# Substitutions in a minibinder against a Pseudomonas solute-binding protein

The target is a Pseudomonas solute-binding protein family 3/N-terminal domain-containing protein.

Target sequence: MFQYLPLLACLLLAAPARAEQAQLQFYTEEYAPVSFLHNGIADGMASELVRALLQRLGETASIQVVPWSRGYHIVQNTPGTALFATIRNAEREPHFKWVGPIMLAQDAYYGLKGSGLKIDQPAQLHEVGPIAVPRNWFTYQELSAAGMPNLLGVTEPEQMFRMLRHGRVKLIVADNLSFYARGEAAQQVDSLGPEDVEVVYPYRSSEGYITFWPGTDDAVIRRWQAALDAMKADGSFSRIYQRWLPGAQEPR

Starting binder sequence: GFFGDRDQEPAFEQFVDVLKANDSDALKDLFDEYGFNKRELDDLLYWFAIQWDKFTEEQQEILKKVFSLAGITEEEFEQALKEVK

The predicted pose of the binder on its target:
């Protein structure tokens, strides 16, 4: 009997079982510092959380950084796939199974810390001079459609930050995560960190989740949710979250 | 944030409304106004590719032309269409 026949038989016997139990395939997007590609590896706060969950569950998976629309389509339609961080809303609810929340994004009107600007009612926002928002952000489109009279559209988010830092506008509209720059961007003269700004008036809060293909077994969802809940209870969630986003409010 | 998971679908519908008017210059002007970086352009490309069969042949040709002018190669466009089938 050739030594190759036992090896070939083992491979043939194992292949069907491995195919039925194939690893989960995770997808995420470029949205630093939450998720991003670093030296060919998915990195960031959410990527680190998912890796920690995989370790607790004794599982392995791949994580790919792709265009959001691509990952979104794949996970709606492909068994064994998951996506993060997905904002949860009524329209999306039936298209996925949900584990989370793992991220809190807070859009607001930001001013420089110590500006003394006080806004108690929305109408007062019209009295502060131009409010800068990048034209390609959805917040610009919402505020424009609502008829905000002092909206100033800019082409690049960096222009908005420079204008705020140099006092050319008193307010910008951004999310809290925008102020956690990394690497070379954090060293720019005109960069703004979370300690440089304050919320002057709220806009919208959104929570991000891990979303699974809708046909995923509910037992898998319960295991992943239980592991996440355990990380939140023992402080390891907060340790990862605060290392990436120092001072940020965490999702419940 | 505009791009990524946050509320991007309503923003992209503006581009569909312009496309349905069959005005390639207006669509190009809208692309130029937004000033997409490569990541944003790739995301918009896949969003249109997922919906490809909803567009007329004329609209499909307008999309190919405008994305080409924005820097998306024919190979990249065809790959996106293949991947979403």
């Amino acid at each position: 009997m050739f030594q190759y026949l036992p090896l070939l038989a083992c491979l043939l016997l194992a292949a069907p079982a491995r195919a039925e139990q194939a690893q989960l395939q995770f997808y995420t997007e470029e949205y630093a510092p939450v998720s991003f590609l670093h030296n060919g590896i998915a990195d960031g706060m959410a990527s680190e959380l998912v890796r920690a969950l995989l370790q607790r569950l004794g599982e392995t998976a791949s994580i790919q950084v792709v265009p959001w629309s691509r990952g979104y389509h794949i996970v709606q339609n492909t068994p064994g796939t998951a996506l993060f961080a997905t904002i949860r809303n009524a329209e999306r609810e039936p298209h996925f199974k949900w584990v989370g929340p793992i991220m809190l994004a807070q859009d607001a009107y930001y001013g420089l810390k110590g500006s003394g600007l006080k806004i108690d009612q929305p109408a007062q926002l019209h009295e502060v001079g131009p409010i800068a928002v990048p034209r390609n952000w959805f917040t610009y489109q919402e505020l424009s459609a609502a008829g905000m009279p002092n909206l100033l559209g800019v082409t690049e988010p960096e222009q908005m930050f420079r204008m705020l830092r140099h006092g050319r506008v008193k307010l910008i509209v951004a999310d809290n995560l925008s102020f956690y720059a990394r690497g070379e961007a954090a060293q720019q003269v005109d960069s703004l960190g979370p300690e440089d700004v304050e919320v002057v008036y709220p806009y919208r809060s959104s929570e991000g989740y891990i979303t699974f293909w809708p046909g995923t077994d509910d037992a898998v969802i319960r295991r992943w949710q239980a592991a996440l809940d355990a990380m939140k209870a023992d402080g390891s969630f907060s340790r990862i979250y605060q290392r990436w986003l120092p001072g940020a409010q965490e999702p419940r | 944030g505009f791009f990524g998971d946050r509320d991007q679908e309503p923003a992209f519908e503006q581009f569909v409304d312009v496309l349905k008017a069959n005005d390639s210059d207006a669509l190009k002007d809208l692309f130029d106004e937004y000033g997409f970086n490569k990541r944003e352009l790739d995301d918009l490309l896949y969003w249109f590719a997922i919906q490809w069969d909803k567009f007329t042949e004329e609209q499909q040709e307008i999309l190919k032309k405008v994305f080409s002018l924005a820097g998306i190669t024919e190979e990249e466009f065809e790959q996106a269409l293949k991947e979403v089938k």

All structures and outcomes here are computed predictions, and none has been checked by experiment.

## Candidate 1: Y46T

Y46T, in the binder's third helix, is predicted to weaken binding. Tyr46 lies against the target's Pro67, Ser69 and Arg70, and threonine is probably too short to cover that surface. The variant has no reliable modelled pose, so the starting design stays.

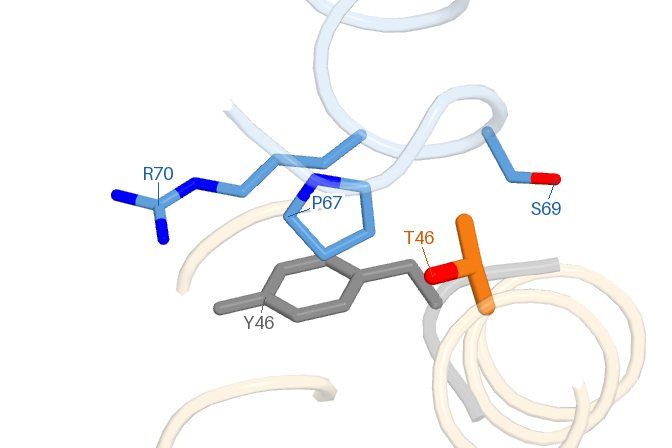
Y46T beside target Pro67, Ser69 and Arg70, with the old side chain gray, the new one orange and target residues blue. Throughout, dashed lines are the polar contacts of just the one model drawn; some don't hold up in repeat predictions, and the text doesn't count them.

## Candidate 2: R39H and Y46V

With R39H and Y46V, the binder ranks worse than the start. Arg39 originally rests against target Glu30, and no dependable pose shows where the replacements sit. Valine, like threonine, is short and branched, so losing the ring at 46 is a plausible cause, though His39 may contribute.

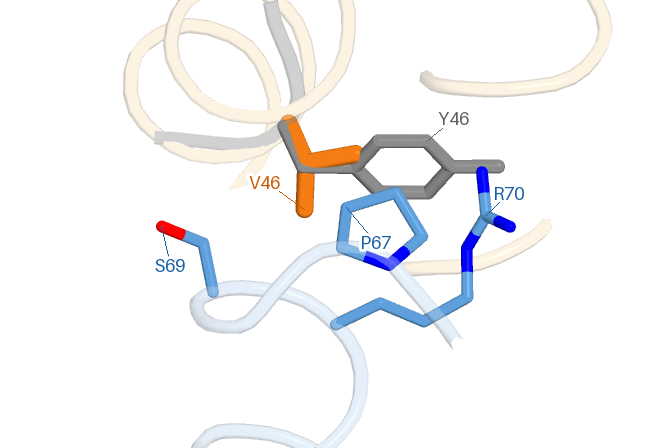
Y46V with target Pro67, Ser69 and Arg70.

## Candidate 3: I50Q

I50Q is predicted to be deleterious. Ile50, one helical turn beyond Tyr46, sits against target Ser69 and His73. Flexible, polar glutamine may fill this spot less well, although the new pose is too uncertain to confirm it.

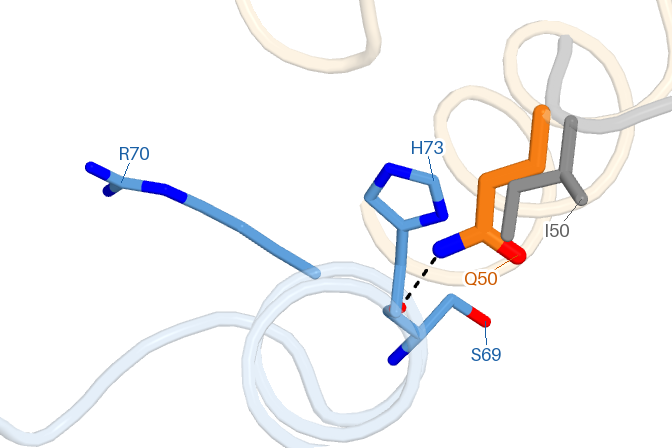
I50Q near target Ser69, Arg70 and His73.

## Candidate 4: D5N

D5N, in the binder's first helix, is predicted to strengthen binding greatly. Asp5 nestles against target Trp68, Thr86 and Ile87, forming a salt bridge with Arg92 and a hydrogen bond to the Ile87 backbone. Asn5 trades the salt bridge for a hydrogen bond, keeps the Ile87 bond, and adds side-chain bonds to Glu29 and the Ala85 backbone.

Unlike a carboxylate, an amide can donate hydrogen bonds as well as accept them, which likely suits a pocket offering backbone carbonyls and an acid. This becomes the best design so far.

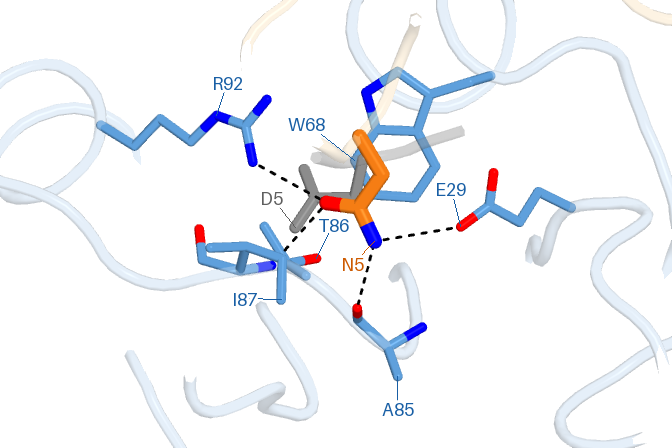
D5N among target Glu29, Trp68, Ala85, Thr86, Ile87 and Arg92.

## Candidate 5: D7Y

Adding D7Y reduces predicted binding. Both the old aspartate and the new tyrosine only graze target Arg92, but the binder shifts, and its Arg6 loses a salt bridge to target Asp107 and packing against Phe138. The bulky ring may cost more by disturbing its neighbors than it offers itself, and it is dropped.

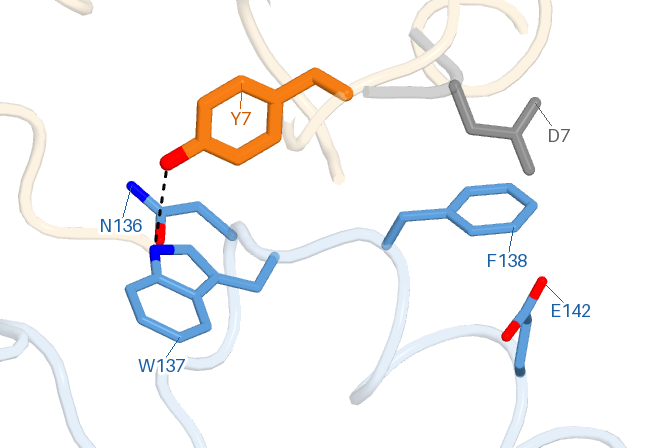
D7Y with target Asn136, Trp137, Phe138 and Glu142.

## Candidate 6: F2W and F3S

The modelled interaction gets stronger with F2W and F3S in the binder's N-terminal loop. Phe2 merely brushes target Asn136 and Trp137, whereas Trp2 packs against both and hydrogen-bonds to the Asn136 backbone, as its ring NH allows. Phe3 leans on Asn136, while Ser3 instead bonds to target Glu29 and contacts Tyr31.

The binder's backbone also gains bonds to Glu29 and Ser178, although Asn5 gives up its side-chain bond to Glu29. Either substitution could account for the gain, and both are carried forward.

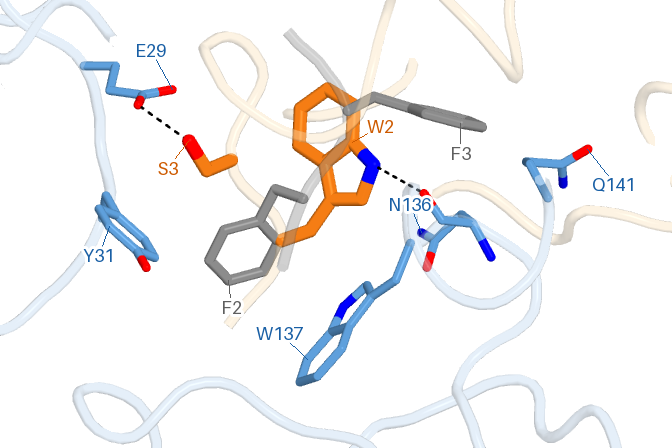
F2W and F3S with target Glu29, Tyr31, Asn136 and Trp137.

## Candidate 7: Q14K and E40Q

Q14K and E40Q together are predicted to be beneficial. Lys14 loses the hydrogen bond that Gln14 makes to target Gln141, while Gln40 preserves Glu40's bond to Asn136. New bonds run from the backbones of binder Gly1 and Glu33 to target Asp175 and Arg135, respectively.

The substituted residues' own contacts do not explain the gain, though a less negative binder may sit more comfortably near the target's acidic residues. Both substitutions join the best design so far.

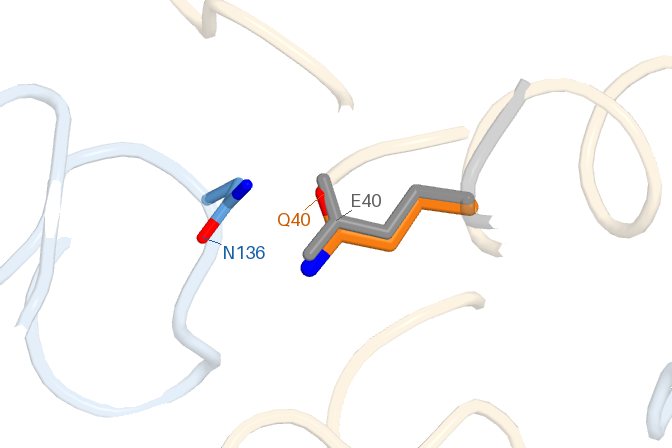
E40Q beside target Asn136.

## Candidate 8: G35H and Q40R

The combination of G35H and Q40R ranks worse. His35 reaches target Thr155, which the loop glycine hardly touches, and Arg40 swaps the Asn136 hydrogen bond for a salt bridge with Glu156. However, the newly gained backbone bonds to Asp175 and Arg135 disappear. These losses may outweigh the salt bridge, and neither substitution is kept.

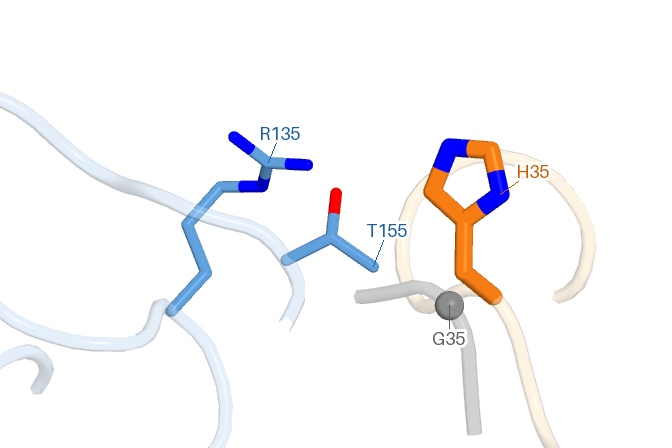
G35H near target Arg135 and Thr155.

## Candidate 9: W2I and Y46F

Predicted binding falls sharply with W2I and Y46F. Ile2 still touches target Trp137 but loses both the packing and the hydrogen bond at Asn136. Phe46 retains tyrosine's contacts with Pro67 and Arg70 and also meets Ser69. This points toward position 2, though an effect of the missing tyrosine hydroxyl cannot be excluded.

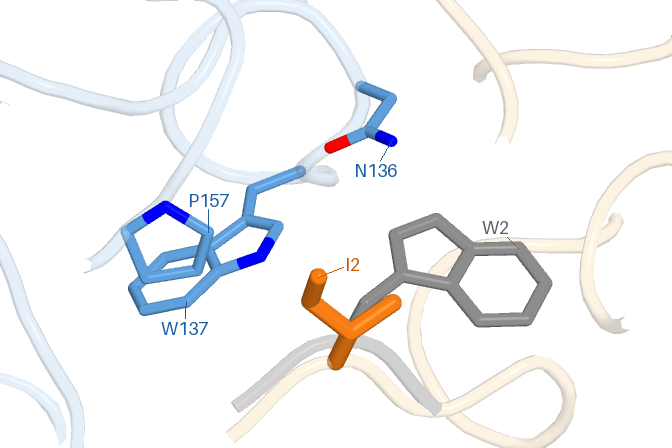
W2I with target Asn136, Trp137 and Pro157.

## Candidate 10: S3F and Q8A

S3F with Q8A is predicted to be strongly deleterious. Phe3 gives up serine's contacts with target Glu29 and Tyr31, bonding to Trp68 through its backbone instead. Gln8's hydrogen bond to Ser69 goes, and Ala8 lies by Asn136 and Gln141. Binder Trp2 also loses hold of Asn136, suggesting that the two polar side chains, singly or together, help position the N-terminal segment.

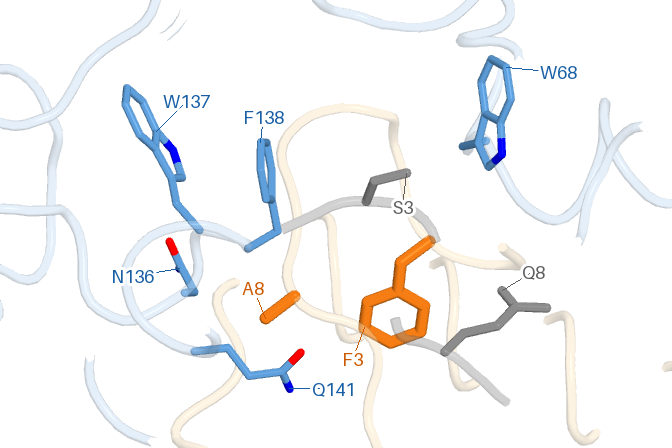
S3F and Q8A with target Trp68, Asn136 and Gln141, the old binder laid onto the new pose.

## Candidate 11: N5W and D43E

With N5W and D43E, the modelled interaction gets much weaker. Tryptophan seems too large for the Asn5 pocket: it skims target Trp68 and Arg92, the pocket's hydrogen bonds vanish, and the binder shifts. Glu43 keeps Asp43's bonds to the Trp68 and Ser69 backbone but loses the one between its side chain and Ser69's, and brings negative charge close to target Glu29. Both substitutions plausibly hurt.

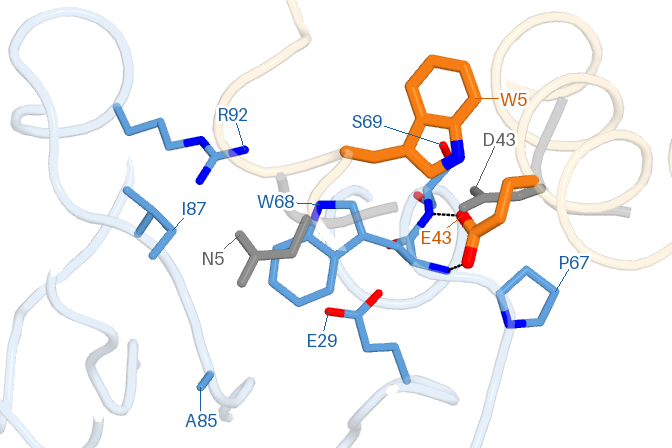
N5W and D43E among target Glu29, Trp68, Ser69, Ala85, Ile87 and Arg92.

## Candidate 12: E9K and I50V

E9K paired with I50V ranks far worse. Glu9 sits near target Glu91, so reversing its charge might be expected to relieve repulsion, while valine shortens the side chain that meets Ser69 and His73. No trustworthy pose emerges, leaving the cause unresolved.

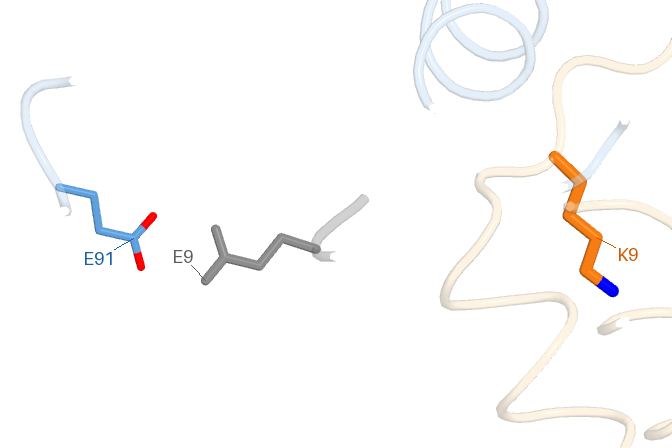
E9K near target Glu91, with the variant laid onto the earlier design's pose.

## Candidate 13: W2F and R39L

W2F and R39L leave predicted binding essentially unchanged. Phe2 packs against target Asn136 without tryptophan's hydrogen bond or its Trp137 contact. Leu39 still rests on Glu30 but no longer bonds to its backbone. Those hydrogen bonds therefore appear dispensable in this pairing, and the best design so far stands.

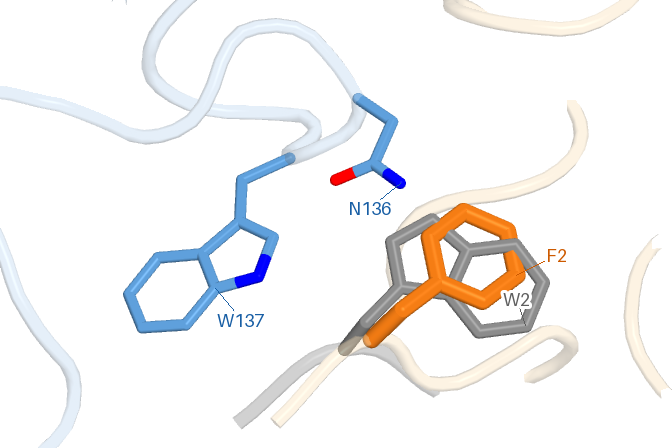
W2F beside target Asn136 and Trp137.

## Candidate 14: W2Q and E83D

W2Q plus E83D is predicted to weaken binding considerably. Gln2 leaves target Asn136 and lies against Trp137 and Pro157, while Asp83 maintains Glu83's salt bridge with Arg70. Binder Arg6 also loses its hydrogen bond to Tyr31 and its packing against Ile87 and Asp175. As with Ile2, the missing aromatic ring is the likelier cause, though it is not tested alone.

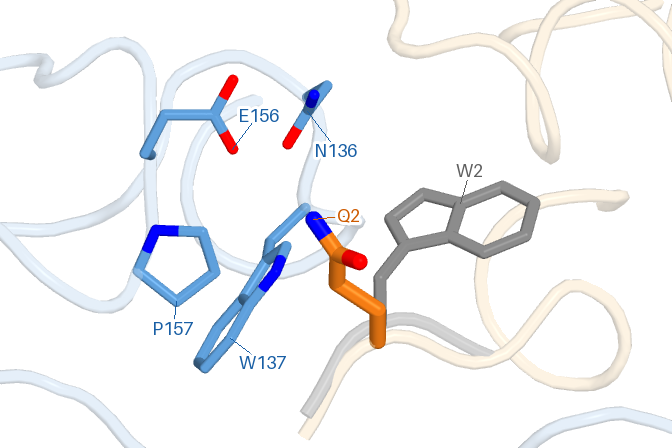
W2Q with target Asn136, Trp137, Glu156 and Pro157.

## Candidate 15: G35L and E83K

Predicted binding is greatly reduced by G35L and E83K. Lysine replaces the salt-bridge partner of target Arg70 with a like charge, and leucine may strain the binder loop where glycine sits beside target Thr155 and Glu156. Without a credible pose, both explanations remain conjecture.

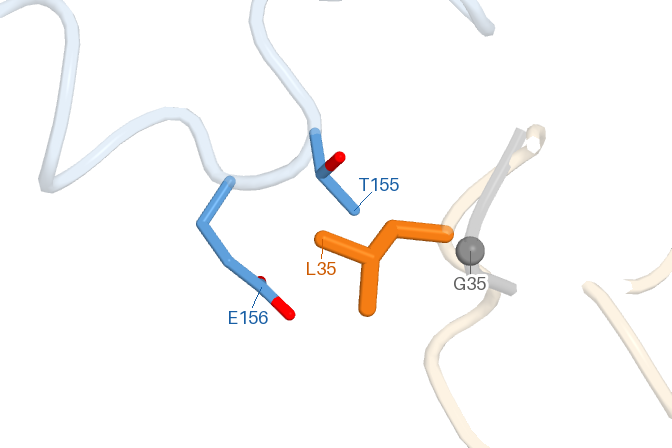
G35L near target Thr155 and Glu156, with the variant laid onto the earlier design's pose.

## Candidate 16: R6I and I50F

R6I together with I50F ranks worse. Arg6 forms salt bridges with target Asp107 and Asp175, hydrogen-bonds to Tyr31, and packs against Ile87 and Phe138. Ile6 retains only the Ile87 contact. Phe50 stays on His73 and exchanges Ser69 for Arg70, so leaving the two aspartates without their positive partner seems the more probable cause.

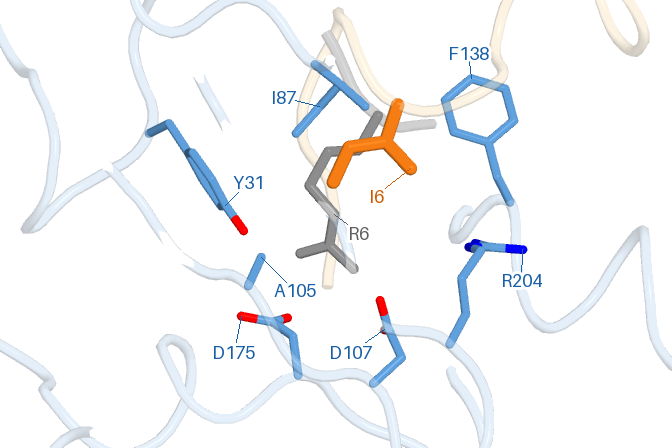
R6I among target Tyr31, Ile87, Asp107, Phe138 and Asp175.

## The final design

The best design overall is candidate 7, carrying F2W, F3S, D5N, Q14K and E40Q. It ranks far better than the start, and its interface is modelled with confidence.

Final binder sequence: GWSGNRDQEPAFEKFVDVLKANDSDALKDLFDEYGFNKRQLDDLLYWFAIQWDKFTEEQQEILKKVFSLAGITEEEFEQALKEVK

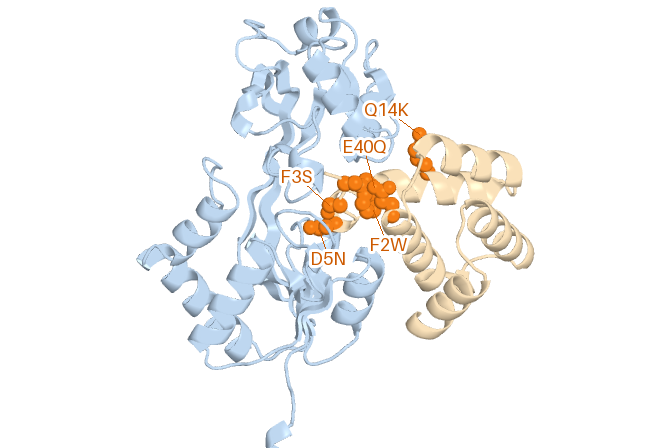
The final complex, with the target pale blue, the binder pale orange and side chains that differ from the start as orange spheres.

## What this target wants from a binder

The predictions most clearly favor asparagine at binder position 5, a small, neutral hydrogen-bond donor and acceptor for the pocket around target Ala85, Ile87 and Arg92. Paired substitutions suggest, less firmly, an aromatic ring at 2 against Asn136, serine at 3 beside Glu29, arginine at 6 for Asp107 and Asp175, and glutamine at 8 by Ser69.

Along the binder's third helix, they favor glutamine at 40 by target Asn136, carried with Lys14, and aspartate at 43 by Trp68 and Ser69. Tyrosine at 46 and isoleucine at 50 suit the surface from Pro67 to His73, and an acid at 83 complements Arg70.

Substitutions tested alone argue against aspartate at 5, tyrosine at 7, threonine at 46 and glutamine at 50. Pairs add caution about bulk at 5 or 35, nonaromatic residues at 2, removing the charge at 6, and reversing it at 9 or 83.